Interviewer: The target is the bacterial damage-inducible protein DinB, with this sequence: MPMTYSYVAIPDAEVPRASAPVFQHLLNTYASETNKVVSIWREFKSAELPFRPHPRSSTVEDIFKHQLLSERRFFGEFLGVPEPPPAQVPPVGQTPEDFIARMRELALPRMSFLASQSEKWWLEVVPFFDVRRERIWVFWRRVLHTAHHRTQLTVYLRLLGKDVPSTYGPTADVTWTGADPTQTVEAAGRG

The starting minibinder is: MNVEKMTTSELQFLYDAMKFGPEAAYSYGLSKKEIRENAKIARKATPEDLERVVRELERRGAL

Predicted structure:
């Protein structure tokens, strides 16, 4: 059975083919990490968006907004993806469903832009604030930050007494019914 | 500019306003007065001020 997220914002069919085949896995990973994020996000109710575990911690809504705004910052400002201005990034409606729809809406043209880039483009060194880094390094820094906050939100789900969806295999709550992506290339690969 | 004493919302707005102008900046969590005041700060900010804002946002994990 194919691997199943609790919600698929970006189906495999919508992941574009990379012009640089050696970097196809970057687009595949971006899409799969997006699906993992939204699988977690959809488990929150609107009433839970103000929840924080501690007065000095971010709320659920803060984390949702940061994800969208930080992606716009990194992809737009350092990777040259055409992105809307920051004020236009959050959804007009502010339910979890609205945030999820917005994340998908922003991700699709981003993937199309990245798919058209050459191998040389990815390996080119560009300004990143006061240092210089390859574009691929900037990309991975942003993607890894996504995983960081996604994991943070799974702890929030536990504190709210909710089940945690499967993203990297079975959880205490959810049995993995498809091929485990950590065990085979076919299960993890999207090309 | 004393970035250590500014809220994360103020720093996010300043970053956006310096890069894109105040009208395009994300202003969540700021009052109208705070937006006006920080817009004035952004218009007078130097590249060194932007660098300080960036370092502080990074330190907070809010970049």
């Amino acid at each position: 059975m194919p691997m199943t997220y609790s919600y698929v914002a970006i189906p495999d069919a919508e992941v574009p083919r990379a012009s640089a085949p050696v970097f196809q896995h970057l687009l595949n990973t971006y899409a799969s990490e997006t699906n993992k994020v939204v699988s977690i996000w959809r488990e929150f109710k609107s009433a839970e968006l103000p929840f924080r575990p501690h007065p000095r911690s971010s709320t659920v809504e803060d984390i949702f907004k940061h994800q969208l705004l930080s992606e716009r910052r990194f992809f737009g400002e350092f990777l040259g993806v055409p992105e809307p201005p920051p004020a236009q990034v959050p959804p007009v409606g502010q339910t979890p469903e609205d945030f999820i729809a917005r994340m998908r809406e922003l991700a699709l043209p981003r993937m199309s832009f990245l798919a058209s880039q050459s191998e040389k483009w990815w390996l080119e060194v560009v300004p990143f604030f006061d240092v210089r880094r390859e574009r691929i390094w900037v990309f991975w820094r942003r993607v890894l930050h996504t995983a960081h906050h996604r994991t943070q939100l799974t702890v929030y789900l536990r504190l709210l007494g909710k089940d945690v969806p499967s993203t990297y295999g079975p959880t205490a709550d959810v049995t993995w019914t498809g091929a485990d992506p950590t065990q085979t290339v076919e299960a993890a690969g999207r090309g | 500019m004393n970035v250590e004493k500014m809220t994360t919302s103020e720093l996010q707005f300043l970053y956006d306003a310096m890069k894109f102008g105040p009208e395009a900046a994300y202003s969540y969590g700021l009052s109208k007065k705070e937006i006006r005041e920080n817009a004035k700060i952004a218009r007078k900010a130097t590249p060194e001020d932007l660098e300080r804002v960036v370092r502080e946002l990074e330190r907070r994990g809010a970049l």

Designer: All the structures and outcomes here are computed predictions, and none is an experimental measurement.

Interviewer: Would Gln12→Asp/Val54→Ala in the binder be considered an affinity-maturing change?

Designer: Yes, it is predicted to mature affinity. Gln12, in the binder's first helix, hydrogen-bonds to the target's Arg73. Asp12 makes that a salt bridge and adds a hydrogen bond to the target's His66. In the third helix, Ala54 rests against the target's Phe129 as valine does. Pairing an acid with arginine is a plausible source of the gain, but the substitutions arrive together, so neither can take the credit. This variant becomes the reference, the design that new variants are built on and compared with.

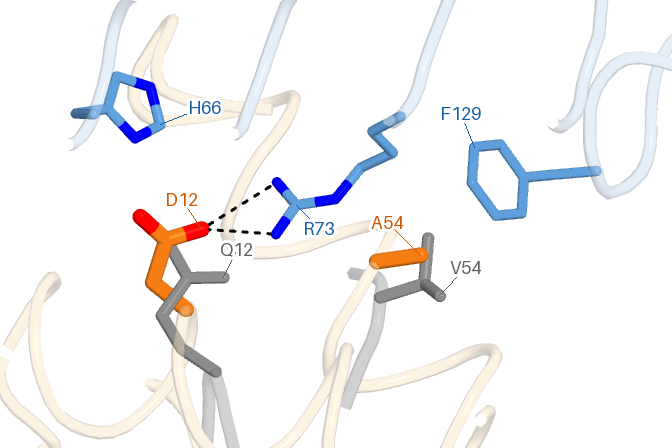
Gln12→Asp/Val54→Ala with the target's His66, Arg73 and Phe129, showing old side chains in gray, new ones in orange and target residues in blue. These views use one predicted model apiece and draw its polar contacts as dashes; some don't hold up in repeat predictions, and the text doesn't count them.

Interviewer: How does Ala24→Asp/Glu51→Gln fare against the reference?

Designer: It is predicted to fare worse. Asp24, in a binder loop, keeps alanine's backbone hydrogen bond to the target's Ala87 and adds contact with the target's Pro85. Gln51, in the third helix, removes a negative charge near the target's Asp130 but only grazes that residue and Phe129. Elsewhere, the binder's Asp12 and Ala62 lose their hydrogen bonds to the target's His66, and the binder's Tyr28 leaves the target's Asp62. Those losses may outweigh any relief of repulsion. The reference stays.

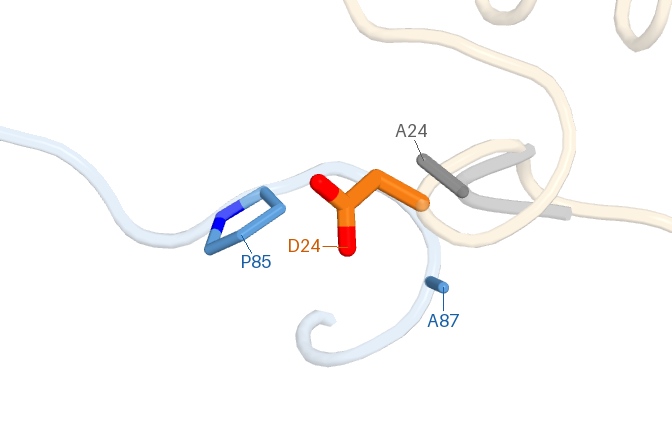
Ala24→Asp beside the target's Pro85 and Ala87.

Interviewer: What's Ala24→Asp/Ser27→Asp likely to do to binding?

Designer: Likely diminish it sharply, and the model can no longer place the binder with confidence. In the reference, Ala24 bonds to the target's Ala87 through its backbone, while Ser27, in the same loop, has no stable contact with the target. Two acids so close together might repel each other and distort the loop, though this variant alone cannot show that.

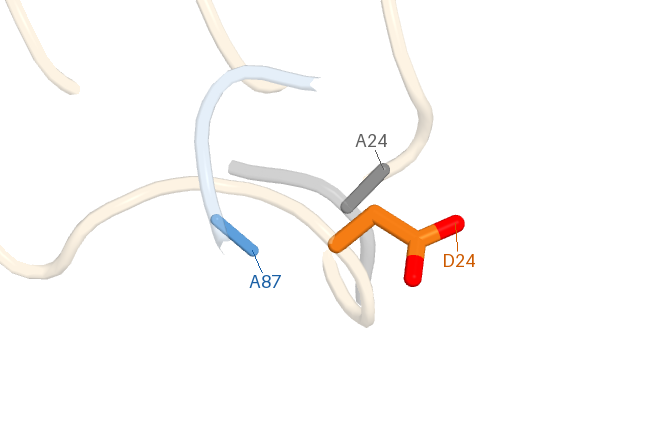
Ala24→Asp near the target's Ala87, with the variant overlaid on the reference pose.

Interviewer: Would Ser27→Asp alone mature affinity?

Designer: Yes, in the prediction it does. Like serine, Asp27 has no lasting contact with the target, so direct contacts don't explain the gain. Elsewhere, the binder's Tyr26 settles against the target's Pro86, and its Arg55 and Glu58 against the target's Phe129. The binder's Asp12 loses its hydrogen bond to His66, and its Tyr15 loses both a hydrogen bond to the target's Glu77 and contact with Phe129. The effect may come through the loop's shape or charge. This is the new reference, and it suggests that the previous variant suffers from adding Asp24 alongside Asp27.

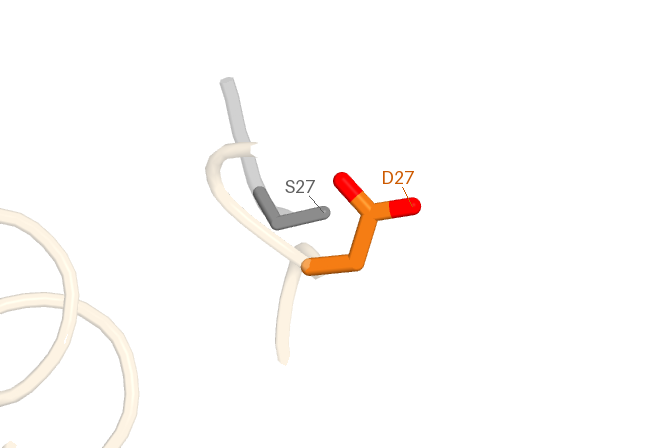
Ser27→Asp, with no target residue near enough to be drawn.

Interviewer: With Asp27 in place, how does Ala24→Asp/Glu51→Gln fare?

Designer: It fares far worse in the prediction. The reference has the Ala24 backbone bond to the target's Ala87, with Glu51 just brushing the target's Phe129, but the variant has no reliable pose. The same pair costs less when position 27 is serine. That fits the idea that Asp24 and Asp27 are poor neighbours, although Gln51 may contribute too.

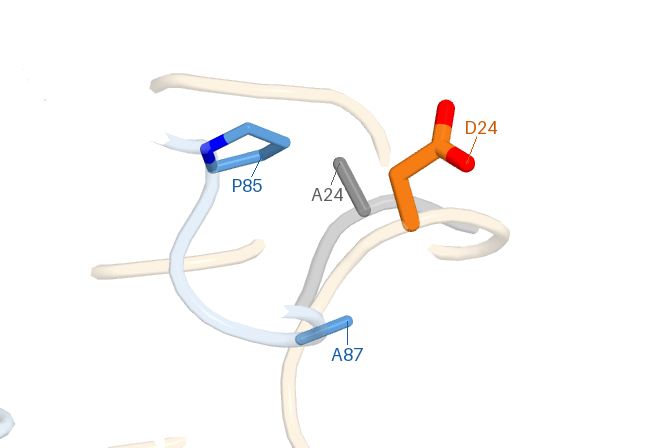
Ala24→Asp near the target's Pro85 and Ala87, with the variant superimposed on the reference pose.

Interviewer: What's Lys19→Trp likely to do to binding?

Designer: Likely weaken it greatly. Lys19, in the first helix, lies along the target's Glu77 and forms a salt bridge with it. With tryptophan, no convincing arrangement of the complex emerges. A bulky, neutral ring cannot replace that charge pairing and may also crowd the site, so the reference keeps its lysine.

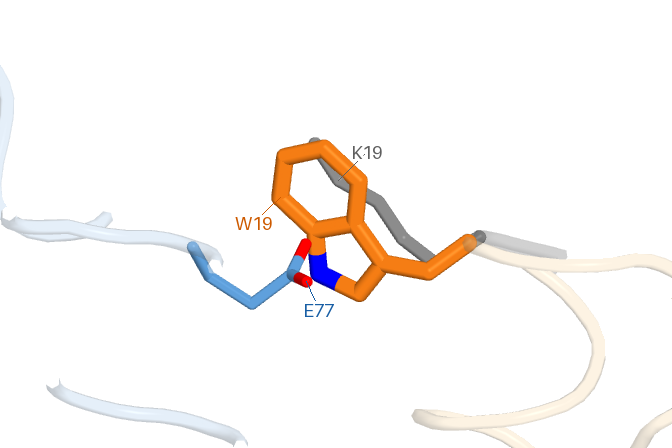
Lys19→Trp by the target's Glu77, with the variant overlaid on the reference pose.

Interviewer: Would Asp16→Val count as affinity-maturing?

Designer: No, it is predicted to erode affinity severely. Asp16, one helical turn from Asp12, also forms a salt bridge with the target's Arg73 and sits against the target's Pro86. The valine variant cannot be placed confidently. Valine might seem a reasonable neighbour for proline, but it offers arginine no charged partner, which is probably part of the problem.

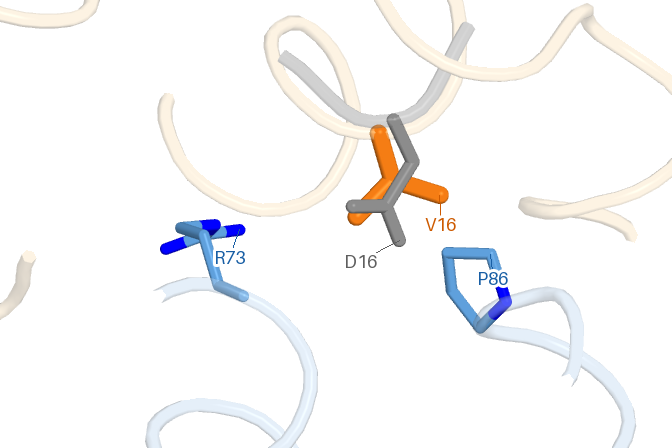
Asp16→Val near the target's Arg73 and Pro86, with the variant laid over the reference pose.

Interviewer: How does Ala54→Glu compare with the reference?

Designer: It is expected to fare much worse. Glu54 still touches the target's Phe129, as alanine does, but the binder's Arg55 loses contact with that ring. The binder's terminal Leu63 also loses its packing and its backbone hydrogen bond with the target's Arg73. Valine and alanine both fit at position 54, so I infer that it prefers a compact nonpolar group. A longer acid beside an aromatic ring, with the target's Asp130 next along the chain, may shift this end of the binder.

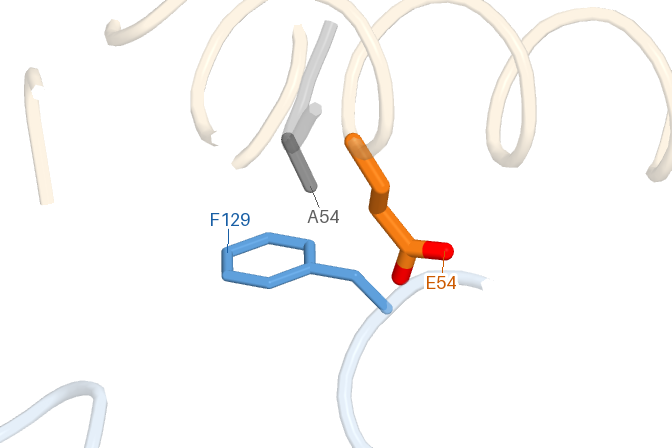
Ala54→Glu against the target's Phe129.

Interviewer: What's Gly61→Pro likely to do?

Designer: Likely reduce binding a great deal. Gly61, in the binder's tail, makes a backbone hydrogen bond to the target's His145, whereas Pro61 holds no consistent contact. Again the binder's Leu63 lets go of the target's Arg73, and its Arg55 comes off Phe129. Proline restricts the backbone and lacks an amide hydrogen, so it probably prevents the tail from taking the shape that glycine allows.

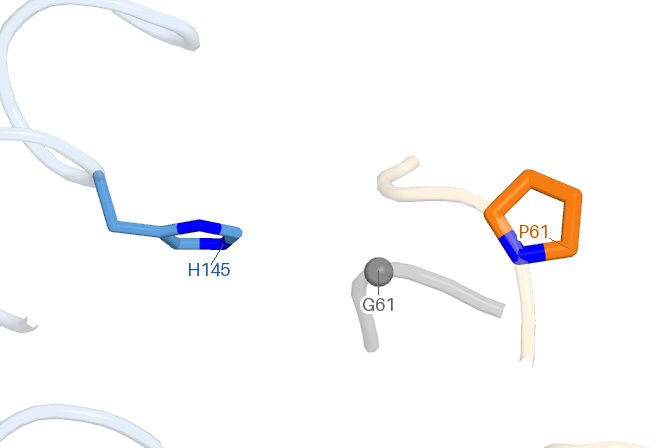
Gly61→Pro near the target's His145.

Interviewer: Would Tyr26→Asp be an affinity-maturing substitution?

Designer: No, predicted affinity falls. From the binder's loop, Tyr26 hydrogen-bonds to the target's Lys65 and packs against Lys65, Leu69, Pro86 and Pro90. Asp26 gains a salt bridge to Lys65 and still touches Leu69, but it reaches neither proline. The new charge pair apparently cannot repay the loss of a broad ring covering a largely nonpolar patch.

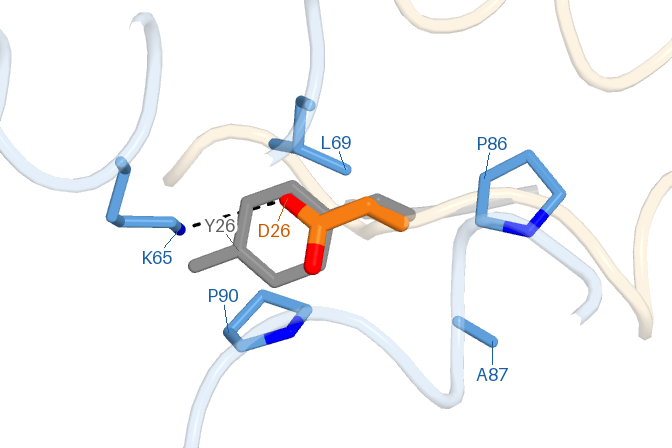
Tyr26→Asp among the target's Lys65, Leu69, Pro86, Ala87 and Pro90.

Interviewer: How does Tyr15→Thr fare?

Designer: Far worse, by the prediction. Tyr15, in the first helix, lies against the target's Arg73 and Glu77, and the shorter threonine keeps only Arg73. The binder's Arg55 and Glu58 also come away from the target's Phe129, and its Leu63 loses the backbone bond to Arg73. That suggests the tyrosine helps seat the third helix and tail as well as making its own contacts.

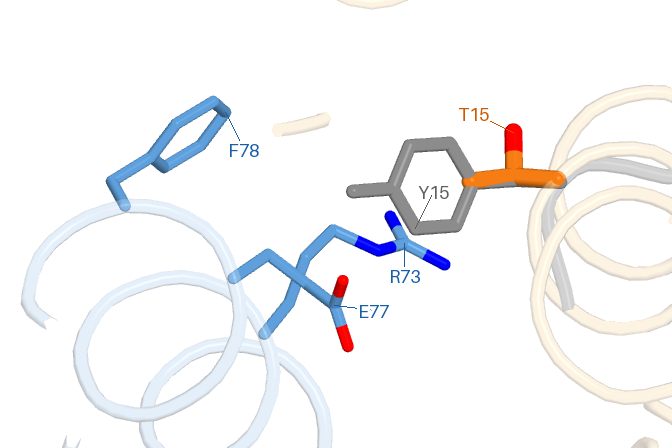
Tyr15→Thr with the target's Arg73, Glu77 and Phe78.

Interviewer: What's Ala24→His likely to do to binding?

Designer: Likely next to nothing. His24 preserves the backbone hydrogen bond to the target's Ala87 and adds contact with the target's Pro85, without a clear benefit. A bond between backbones can survive a change of side chain, and histidine's tolerance here suggests that the trouble with aspartate is not size. The reference keeps Ala24.

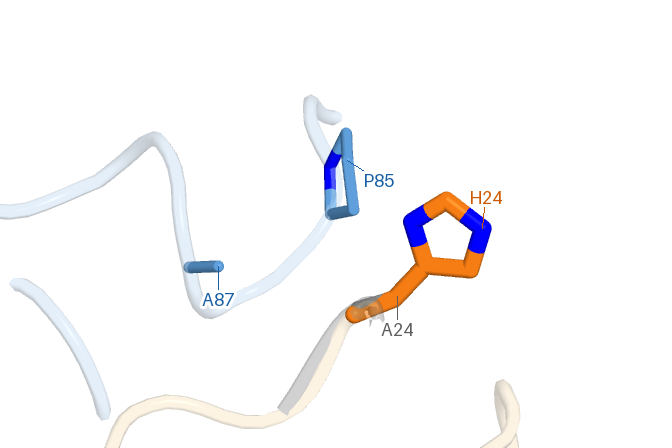
Ala24→His beside the target's Pro85 and Ala87.

Interviewer: Would Asp16→Glu mature affinity?

Designer: No, the model predicts a steep loss. Aspartate pairs with the target's Arg73 while touching Pro86, and the glutamate variant has no trustworthy pose despite carrying the same charge. So charge alone seems insufficient. The extra methylene may put the carboxylate in the wrong place or crowd its neighbours.

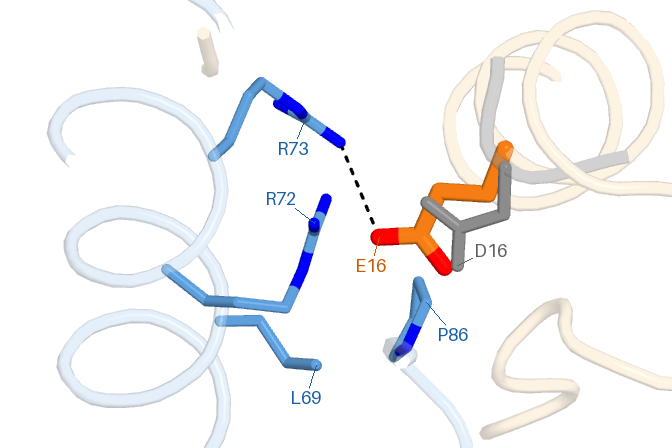
Asp16→Glu with the target's Leu69, Arg72, Arg73 and Pro86.

Interviewer: How does Tyr28→Met fare against the reference?

Designer: It is predicted to fare far worse. Tyr28, in the binder's loop, rests on the target's Leu69, and with methionine the binder's placement becomes uncertain. Methionine could in principle pack against leucine too, so that contact hardly explains so large a drop. The rigid ring may also help hold the loop in shape.

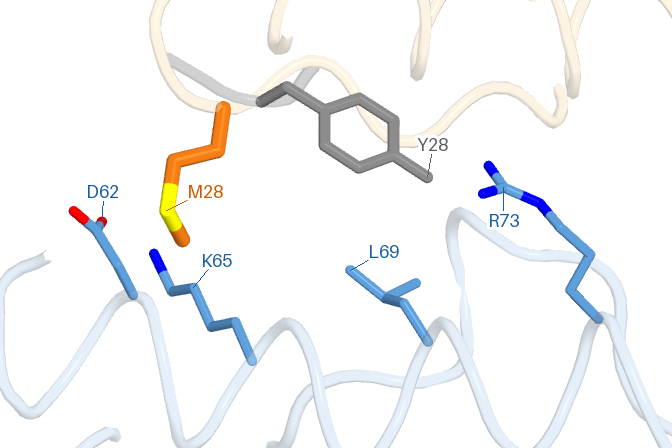
Tyr28→Met near the target's Asp62, Lys65, Leu69 and Arg73, with the variant overlaid on the reference pose.

Interviewer: What's Asp16→Ile likely to do to binding?

Designer: Likely diminish it heavily, again leaving no dependable pose. Isoleucine cannot reproduce aspartate's salt bridge to the target's Arg73, whatever it might offer Pro86. Taken with valine and glutamate, it suggests that this position needs both a negative charge and a short reach.

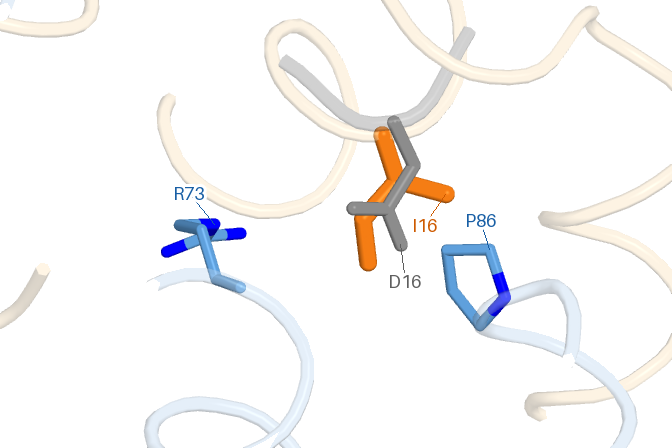
Asp16→Ile near the target's Arg73 and Pro86, with the variant superimposed on the reference pose.

Interviewer: Which design comes out best overall?

Designer: The one carrying Gln12→Asp/Ser27→Asp/Val54→Ala. It is predicted to bind far better than the start, with a confidently modelled interface. Its sequence is: MNVEKMTTSELDFLYDAMKFGPEAAYDYGLSKKEIRENAKIARKATPEDLERVARELERRGAL

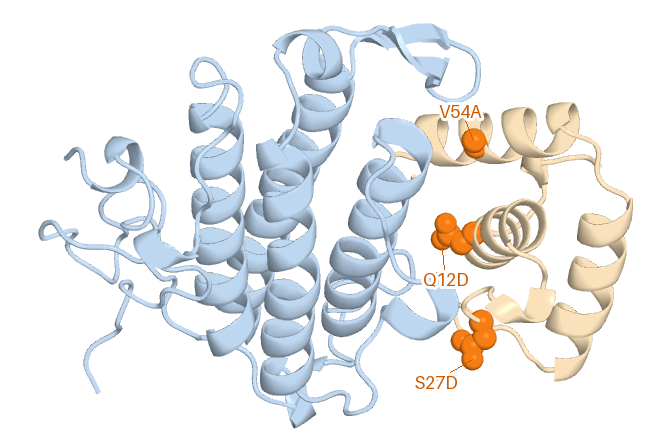
The final complex, with the target in pale blue, the binder in pale orange and the side chains that differ from the start as orange spheres.

Interviewer: What does this target want from a binder?

Designer: In the binder's first helix, the predictions favor Asp12 and Asp16 facing the target's Arg73, with Lys19 paired to the target's Glu77. They favor aromatic rings at binder positions 15, 26 and 28, covering the target's Arg73 and Glu77, its Leu69, and its Pro86 and Pro90. The binder's Phe20 also lies against Arg72, Glu77 and Pro86, though no variant tests it. In the loop, the binder's Asp27 is favored despite making no steady contact, and position 24 accepts alanine or histidine while bonding to the target's backbone.

At the binder's other end, they favor a compact nonpolar residue at 54 against the target's Phe129, and a flexible Gly61. The binder's Arg55 and Glu58, also untested, pair with the target's Asp130 and Arg141, while its Leu63 nestles among Arg73, Phe74, Phe78, Phe128 and Phe129.

The predictions argue against replacing the binder's tyrosines with smaller or more flexible side chains, lengthening or neutralizing Asp16, and trading Lys19 for a bulky neutral ring. They also disfavor glutamate at 54, proline at 61, and aspartate at 24 when Asp27 is present.